# Shaping a minibinder for a ribonuclease P protein

A surface that mixes greasy side chains with positive charges poses a double problem: a partner must bury the former without stranding the latter away from water. The ribonuclease P protein component of Candidatus Legionella polyplacis is rich in both. Here a 94-residue helical minibinder is edited against it, each trial starting from the best version so far, the working design. All structures and changes in binding come from computation, not from experiment.

Target sequence: MYFFGKSRRIFKTKDFELVFRNSERMVVFCFILLFWKNLLGDTSRLGIVLSKRIIKKSCNRNNIKRLIKETFRLITFINNLDIVILVNAKIVGLSNQCVIYILNDVWKKIQKINI

Starting binder: RKKKIKKLLADIKELKAEVKKIFDDNDDPSEEVKIITKKLMDRAFPLFFQFFDLIADDDDGFSDDDDDDDDDDLDEIFDLLFDLMYNLFKFLKQ

Here is the predicted structure of the unmutated complex.
């Protein structure tokens, strides 16, 4: 339930160690992103990590997840990527348009790295 | 499980305090600060692995709602890890 849209087999301890050793990282005001090439998968995958204590209302959590998923679906990666995005409470103070702008900028930067 | 969560929380708080001292003392990254930051990152990765391992266990079997205190500790761990990784990545990007 904390990781959405991903198989838990990818997040076993050995898989996480390989990810951290080989992952690229991006840090933005309200997000930390970890991403790597997934040569085993057929498509890019997205894992979203949110704190229920910081974003207490489920409607806010669902809205943030929706914005992340919708902007992610609009971008095309040349290689299949597994992406984990960690979301901080600072996002609650931002408008949806601001969050979308930040997310689109993030996705475009990741896309350029994997050309 | 509760013992692992409390130990993880304590370890993160200790490491965050060390990072804060280094961050407060240094405006510009020197080579010595970068070496220390890399060592702190090497200590942070196992804590992050332990956190993800704890989250995966929650997905595997059950939600026993008897332990709301565990959810509070896990949320605190996430917030501390986020701040820790954010600060460390900021220094390493220099």
């Amino acid at each position: 339930m904390y990781f959405f849209g991903k198989s838990r087999r990818i997040f076993k301890t050995k898989d996480f160690e390989l990810v951290f050793r080989n992952s690229e990282r991006m840090v933005v005001f309200c997000f930390i992103l970890l991403f790597w090439k997934n040569l085993l998968g057929d498509t890019s995958r997205l894992g979203i990590v949110l704190s229920k204590r910081i974003i207490k209302k489920s409607c806010n959590r669902n809205n943030i997840k929706r914005l992340i998923k919708e902007t992610f679906r609009l971008i095309t990666f040349i290689n299949n990527l597994d992406i984990v995005i960690l979301v901080n409470a600072k996002i609650v103070g931002l408008s949806n348009q601001c969050v979308i702008y930040i997310l689109n900028d993030v996705w475009k930067k990741i896309q350029k790295i994997n050309i | 499980r509760k013992k692992k969560i409390k130990k993880l929380l304590a370890d993160i708080k200790e490491l965050k305090a060390e990072v804060k001292k280094i961050f407060d003392d240094n405006d510009d990254p020197s080579e010595e600060v970068k070496i220390i930051t890399k060592k702190l990152m090497d200590r942070a990765f196992p804590l992050f692995f332990q956190f993800f391992d704890l989250i995966a266990d929650d997905d595997d079997g059950f939600s026993d709602d008897d332990d709301d205190d565990d959810d509070d500790d896990l949320d605190e761990i996430f917030d501390l890890l986020f701040d820790l990784m954010y600060n460390l990545f900021k220094f390493l990007k220099q």

Swaps always refer to binder residues.

## Trial 1: F48G+D83T+Y86F

F48 lies in binder helix 2, and D83 and Y86 in helix 3. Their contacts are unknown, because the starting design cannot be placed reliably on the target. The triple swap ranks worse and is dropped. Its placement is just as uncertain, so contacts offer no explanation.

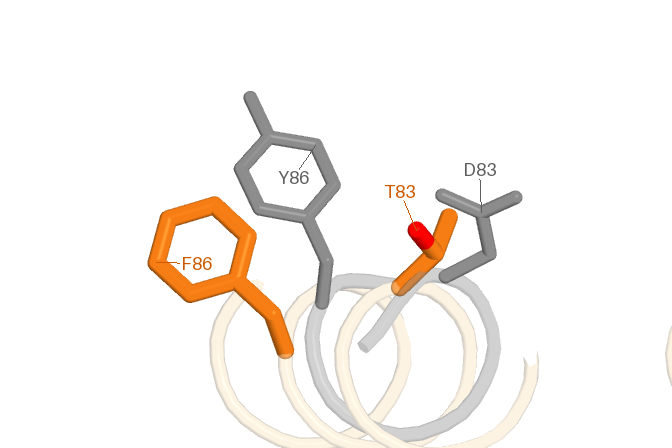
Y86F and D83T, with the old binder laid onto the new pose and no target residue in range; close-ups show old side chains in gray, new ones in orange and target residues in blue. In every panel, a dashed line is a polar contact in that particular model; the description keeps to bonds found in a majority of the models.

## Trial 2: F89I

F89, in helix 3, likewise has no assignable partners. Isoleucine here is predicted to boost binding greatly, and this becomes the working design. The binder now adopts a defined pose, with I89 against the target strand at R25, M26 and V27. A compact, branched side chain may fit this surface where a phenyl ring cannot.

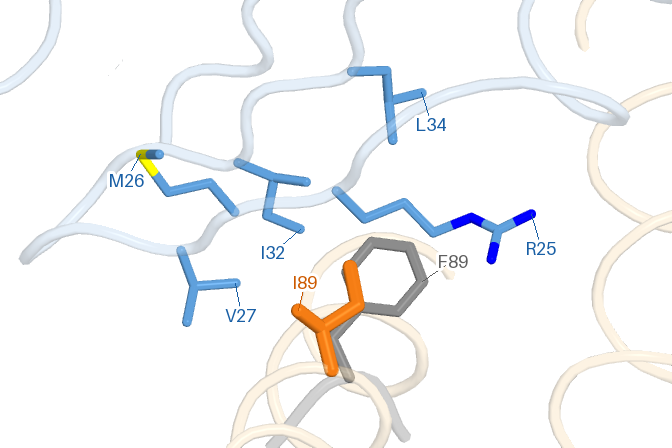
F89I with target R25, M26, V27, I32 and L34.

## Trial 3: Y86E

Binder Y86 rests on target V27, F29 and I32 and hydrogen-bonds to the F29 backbone. With glutamate, the design ranks worse. E86 only grazes I32, and the pose shifts, parting binder F48 from target L86 and binder F82 from target F31. A carboxylate is probably a poor substitute for a ring on this nonpolar patch.

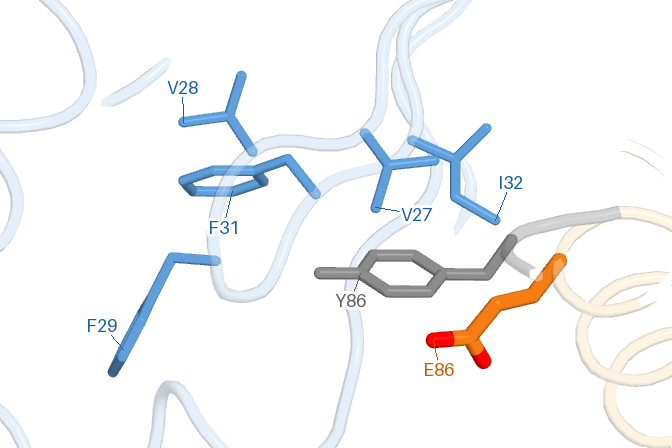
Y86E with target V27, V28, F29, F31 and I32.

## Trial 4: Y86G

The same tyrosine, with its packing and its hydrogen bond to target F29, now loses its whole side chain. The swap is predicted to diminish binding. G86 makes no lasting contact and the binder sits in a different pose. Together with the glutamate result, this suggests that the tyrosine helps hold the binder in place; glycine may also loosen the helix.

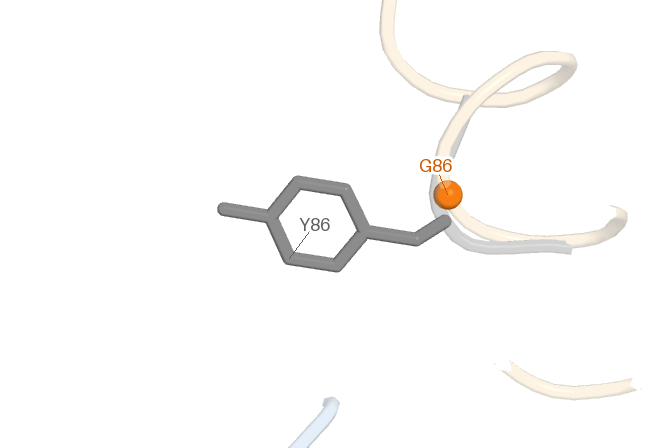
Y86G, with the old binder laid onto the new pose and no target residue near enough to draw.

## Trial 5: F49L

F49, in binder helix 2, lies against F16, E17 and F20 of a target helix. Leucine ranks about the same and is not kept. It retains F16 and E17 but not F20, so an aromatic ring seems dispensable here.

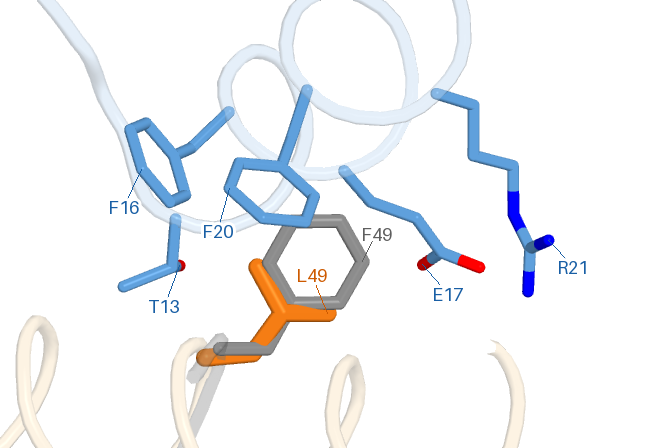
F49L with target T13, F16, E17, F20 and R21.

## Trial 6: F49L+F52L+K93N

Binder F49 touches target F16, E17 and F20; F52, a turn further along, touches F16 and V49; and K93, ending helix 3, hydrogen-bonds to the target's R25 backbone. The combination is predicted to boost binding, and all three swaps enter the working design.

L49 contacts F16 and F20, L52 contacts F16, and N93 preserves the hydrogen bond. Smaller side chains might ease crowding around F16, while asparagine removes a positive charge near R25. F49L alone makes little difference, but the gain cannot be assigned to any one swap.

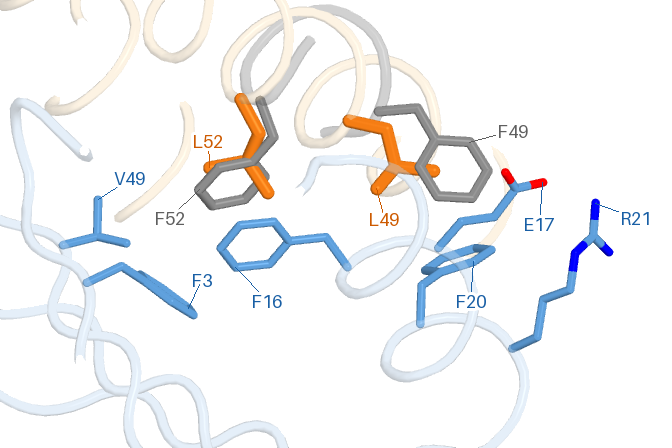
F52L and F49L with target F3, F16, E17, F20, R21 and V49.

## Trial 7: D59A

D59, in the binder's long acidic loop, leans on target R8. Alanine leaves predicted binding essentially unchanged and is not adopted. The contact disappears, which suggests that it contributes little.

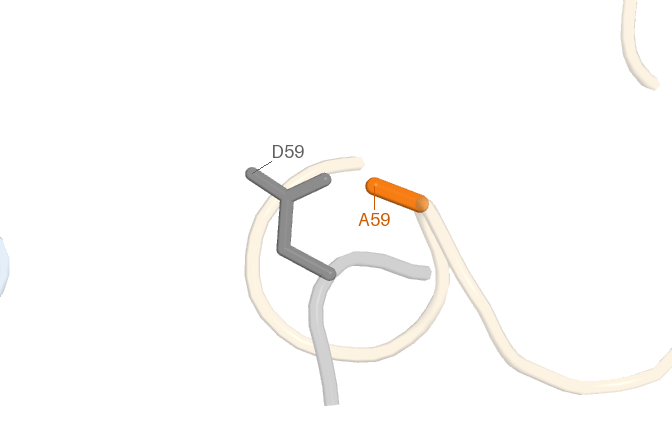
D59A, with the old binder laid onto the new pose and no target residue in range.

## Trial 8: D79E

In helix 3, binder D79 forms a salt bridge with target R53 and touches I54. The longer glutamate ranks level with the working design, which stays as it is. E79 keeps I54 but loses the bridge, perhaps at little cost because water competes well for exposed charges.

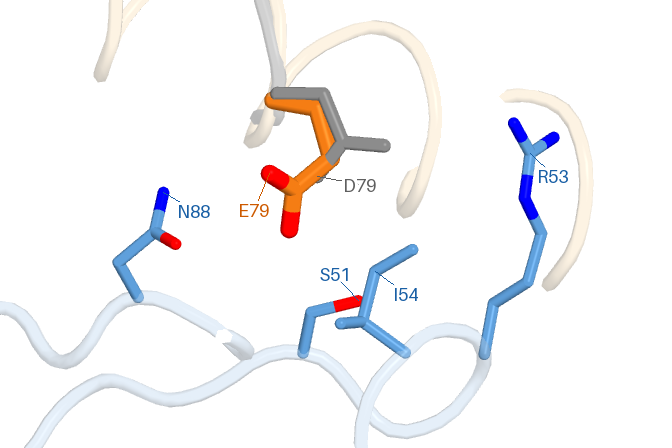
D79E with target S51, R53, I54 and N88.

## Trial 9: D59N+F78A+I89V

Binder D59 touches target R8, F78 in helix 3 covers target V49, L50, S51 and L86, and I89 meets R25, M26 and V27. This set ranks far worse.

V89 keeps the same partners, but N59 and A78 have none. Binder L52 also leaves target F16, and binder D75 loses its hydrogen bond to the R53 backbone. Since position 59 tolerates alanine, removing the F78 ring is the likeliest cause, although no trial isolates it.

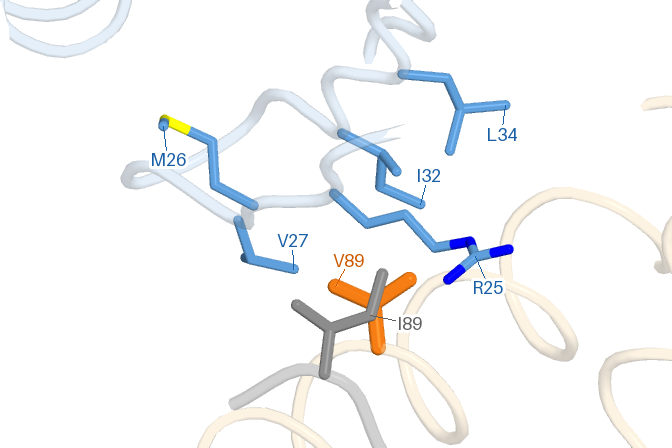
I89V with target R25, M26, V27, I32 and L34.

## Trial 10: I55T+F82M+Y86Q

Binder I55, in helix 2, has no regular partner. F82, in helix 3, spans target F31, I32, L86, V87 and N88, while Y86 holds V27, F29 and I32. Together the swaps are predicted to diminish binding sharply.

T55 just brushes target M1, M82 loses F31, and Q86 loses F29 and its hydrogen bond. In the shifted pose, binder F78, I89 and N93 also lose contacts. Binder D71 gains a salt bridge to target K52, but binder K90 approaches the like-charged target K90. Losing two neighbouring rings plausibly undermines helix 3's fit, though each swap's share is unknown.

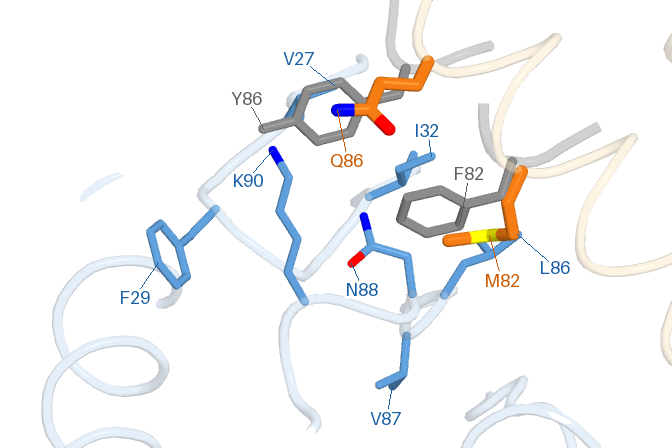
F82M and Y86Q with target V27, F29, I32, L86, V87, N88 and K90.

## Trial 11: L52W

Binder L52 contacts target F16. Tryptophan brings no clear change in rank, so leucine stays. W52 reaches F3, R8, F11, V49 and V84 instead. There is evidently room for a large ring, but the wider contact may only repay the cost of accommodating it.

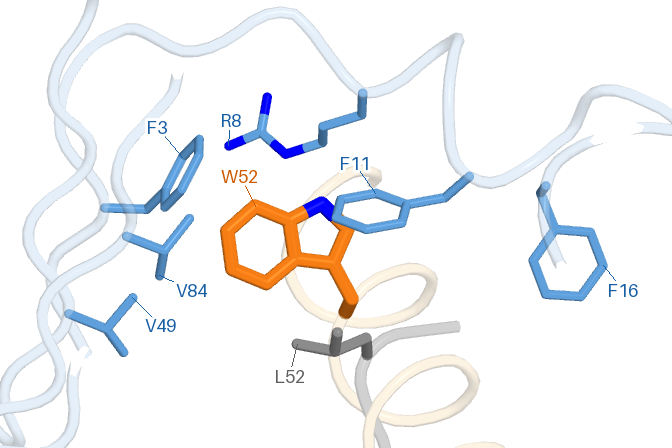
L52W with target F3, R8, F11, F16, V49 and V84.

## Trial 12: F48Y

Binder F48 sits against target L86. Adding a hydroxyl is predicted to diminish binding. Y48 still touches L86, so the contacts alone do not explain the loss. One possibility is that the hydroxyl lands in greasy surroundings without a hydrogen-bond partner.

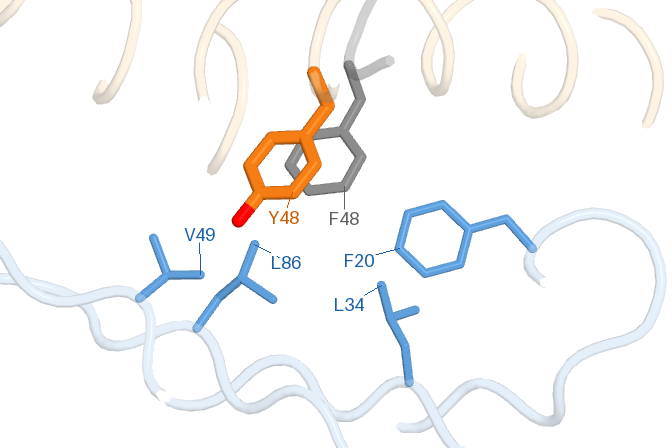
F48Y with target F20, L34, V49 and L86.

## Trial 13: D75A

D75, in binder helix 3, hydrogen-bonds to target S51 and the R53 backbone and lies against R53. The alanine variant ranks better and becomes the working design.

A75 hardly reaches R53, and the pose shifts. Binder D42 and F45 gain target R21, while binder L52 leaves F16, F78 leaves V49 and S51, and binder R1 nears the like-charged R53. The aspartate's hydrogen bonds may have held a less favorable pose, or failed to repay the cost of stripping water from its charge.

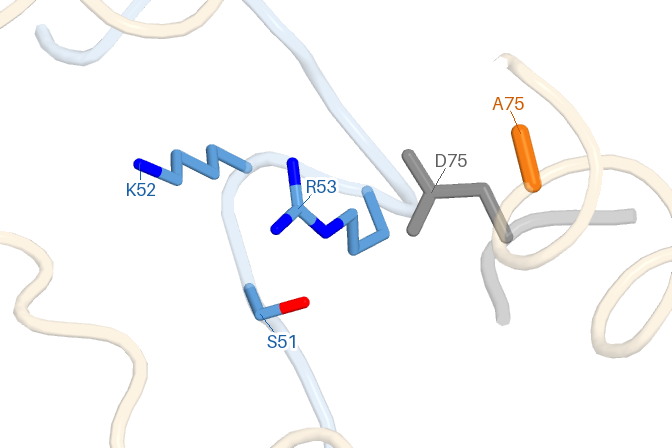
D75A with target S51, K52 and R53.

## Trial 14: G61V

G61, in the binder loop, makes no sustained target contact. Valine there ranks worse. It finds no partner either, and the pose moves, bringing binder F62 to target F4 and taking binder L52 off V49. The loop may need backbone angles that glycine adopts more easily.

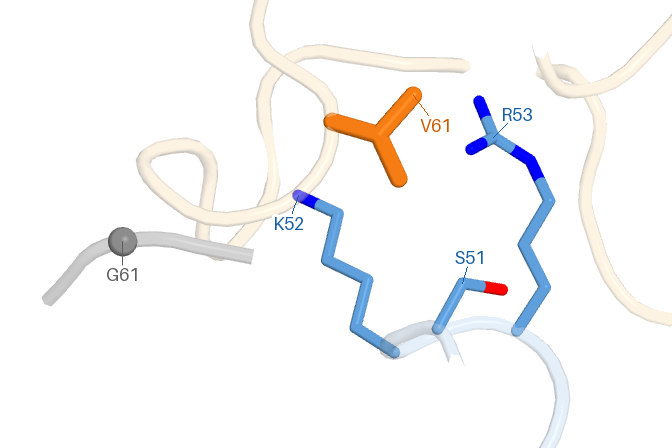
G61V, with the old binder laid onto the new pose, beside target S51, K52 and R53.

## Trial 15: A75K

Binder A75 only skims target R53. Predicted binding holds steady with lysine, and alanine is retained. K75 is similarly peripheral, while binder D58 gains target K52 and binder D59 forms a salt bridge with target K65. The earlier gain at position 75 therefore seems to come from removing aspartate more than from alanine's small size.

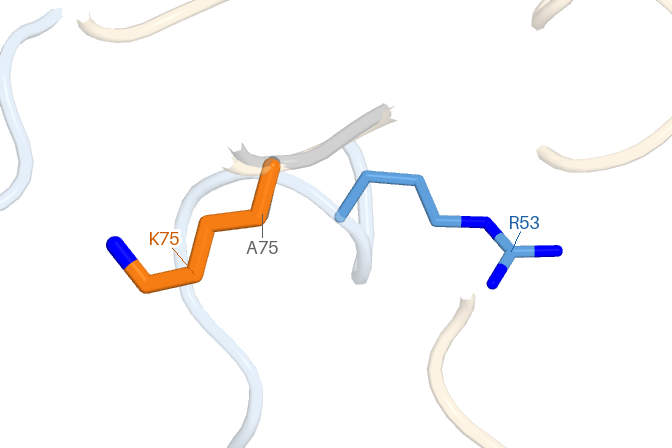
A75K with target R53.

## Trial 16: D68N

D68, in the binder loop, has no persistent partner. Its neutral counterpart ranks about equally and is not taken forward. N68 also stays free of the target, so this individual charge appears unimportant.

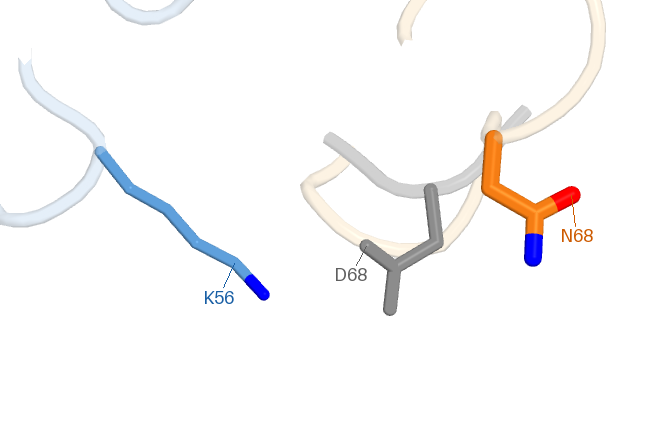
D68N with target K56.

## Trial 17: D64Q

Binder D64 is another loop aspartate without a regular contact. Glutamine neither boosts nor diminishes predicted binding appreciably, and the working design stands. Q64 gains no partner, consistent with a position facing solvent.

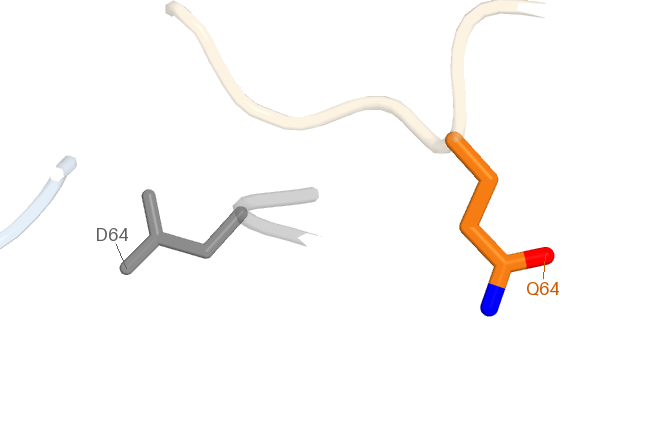
D64Q, with the old binder laid onto the new pose and no target residue close enough to show.

## Trial 18: F78W

Binder F78 now contacts target I54, L86 and V87. The tryptophan version ranks much the same and is set aside. W78 touches V49, I54 and L86 and hydrogen-bonds to the V87 backbone; binder F51 also gains I54, and binder I55 gains S51 and R53. Either ring apparently covers this patch adequately.

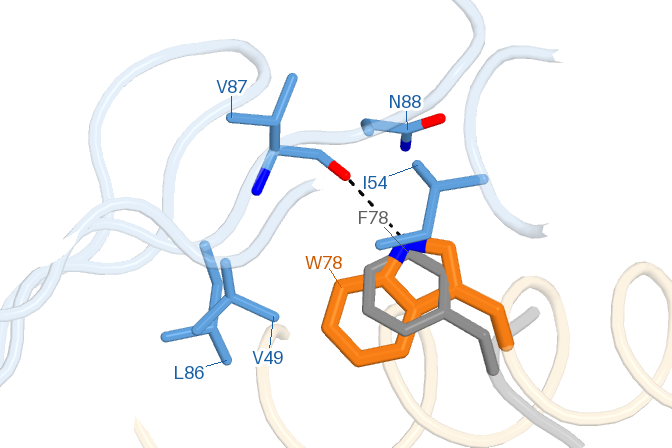
F78W with target V49, I54, L86, V87 and N88.

## Trial 19: R1Y+D59L+D70E

Binder R1 lies near the like-charged target R53, D59 grazes target K6, and D70, also in the loop, has no partner. The three swaps are predicted to diminish binding and are discarded.

Y1 and E70 make no lasting contacts, while L59 reaches target F16. The pose shifts: binder A75 settles against R53, but binder D42 loses R21 and F45 loses L34. A greasy loop residue might pull helix 2 out of place, though the responsible swap is not identified.

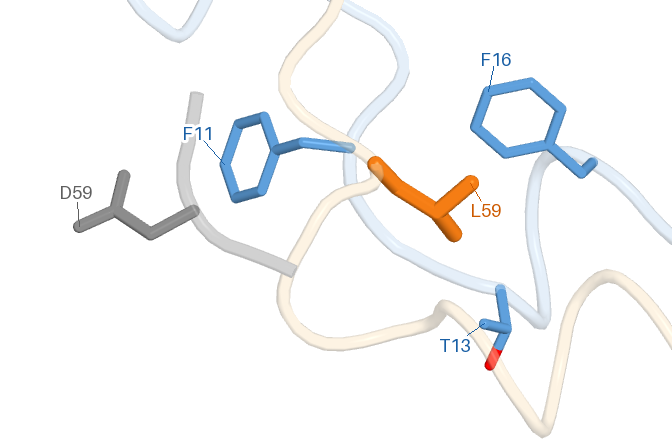
D59L, with the old binder laid onto the new pose, beside target F11, T13 and F16.

## The best design and what the target favors

The best design carries F49L+F52L+D75A+F89I+K93N. It ranks far better than the start and has a confidently modelled interface.

Final binder: RKKKIKKLLADIKELKAEVKKIFDDNDDPSEEVKIITKKLMDRAFPLFLQFLDLIADDDDGFSDDDDDDDDDDLAEIFDLLFDLMYNLIKFLNQ

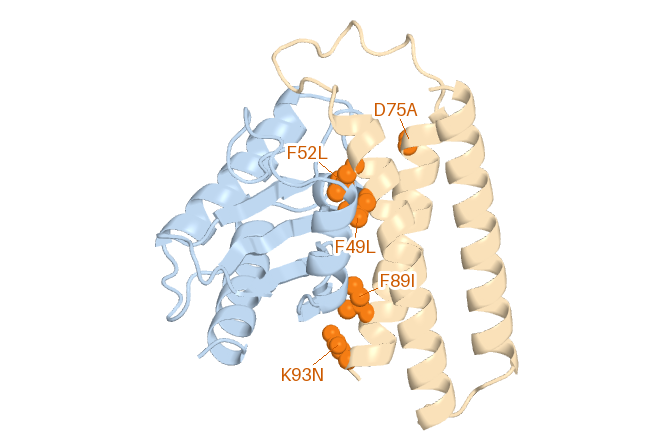
The final complex, with the target in pale blue, the binder in pale orange and side chains differing from the start as orange spheres.

The predictions favor a mostly hydrophobic face built from two helices. On binder helix 3, they favor isoleucine over phenylalanine at 89, against target R25 to V27, and tyrosine at 86, covering V27, F29 and I32 with a backbone hydrogen bond. Phenylalanine or tryptophan suits 78, near target I54 and L86. F82 bridges the strands around target I32 and V87, though it is never changed alone.

On binder helix 2, phenylalanine is preferred to tyrosine at 48, beside target F20 and L86. Positions 49 and 52 accept leucine or an aromatic side chain. F45 adds packing around target F20 and L34, and polar contacts line the rim: binder D42 with target R21, D58 with R53, and N93 with the R25 backbone.

The predictions disfavor glutamate or glycine at binder position 86, aspartate at 75, valine in place of G61, and combinations that strip rings from helix 3. Individual loop charges at 59, 64 and 68 matter little, and extra contacts or hydrogen bonds do not by themselves improve predicted binding.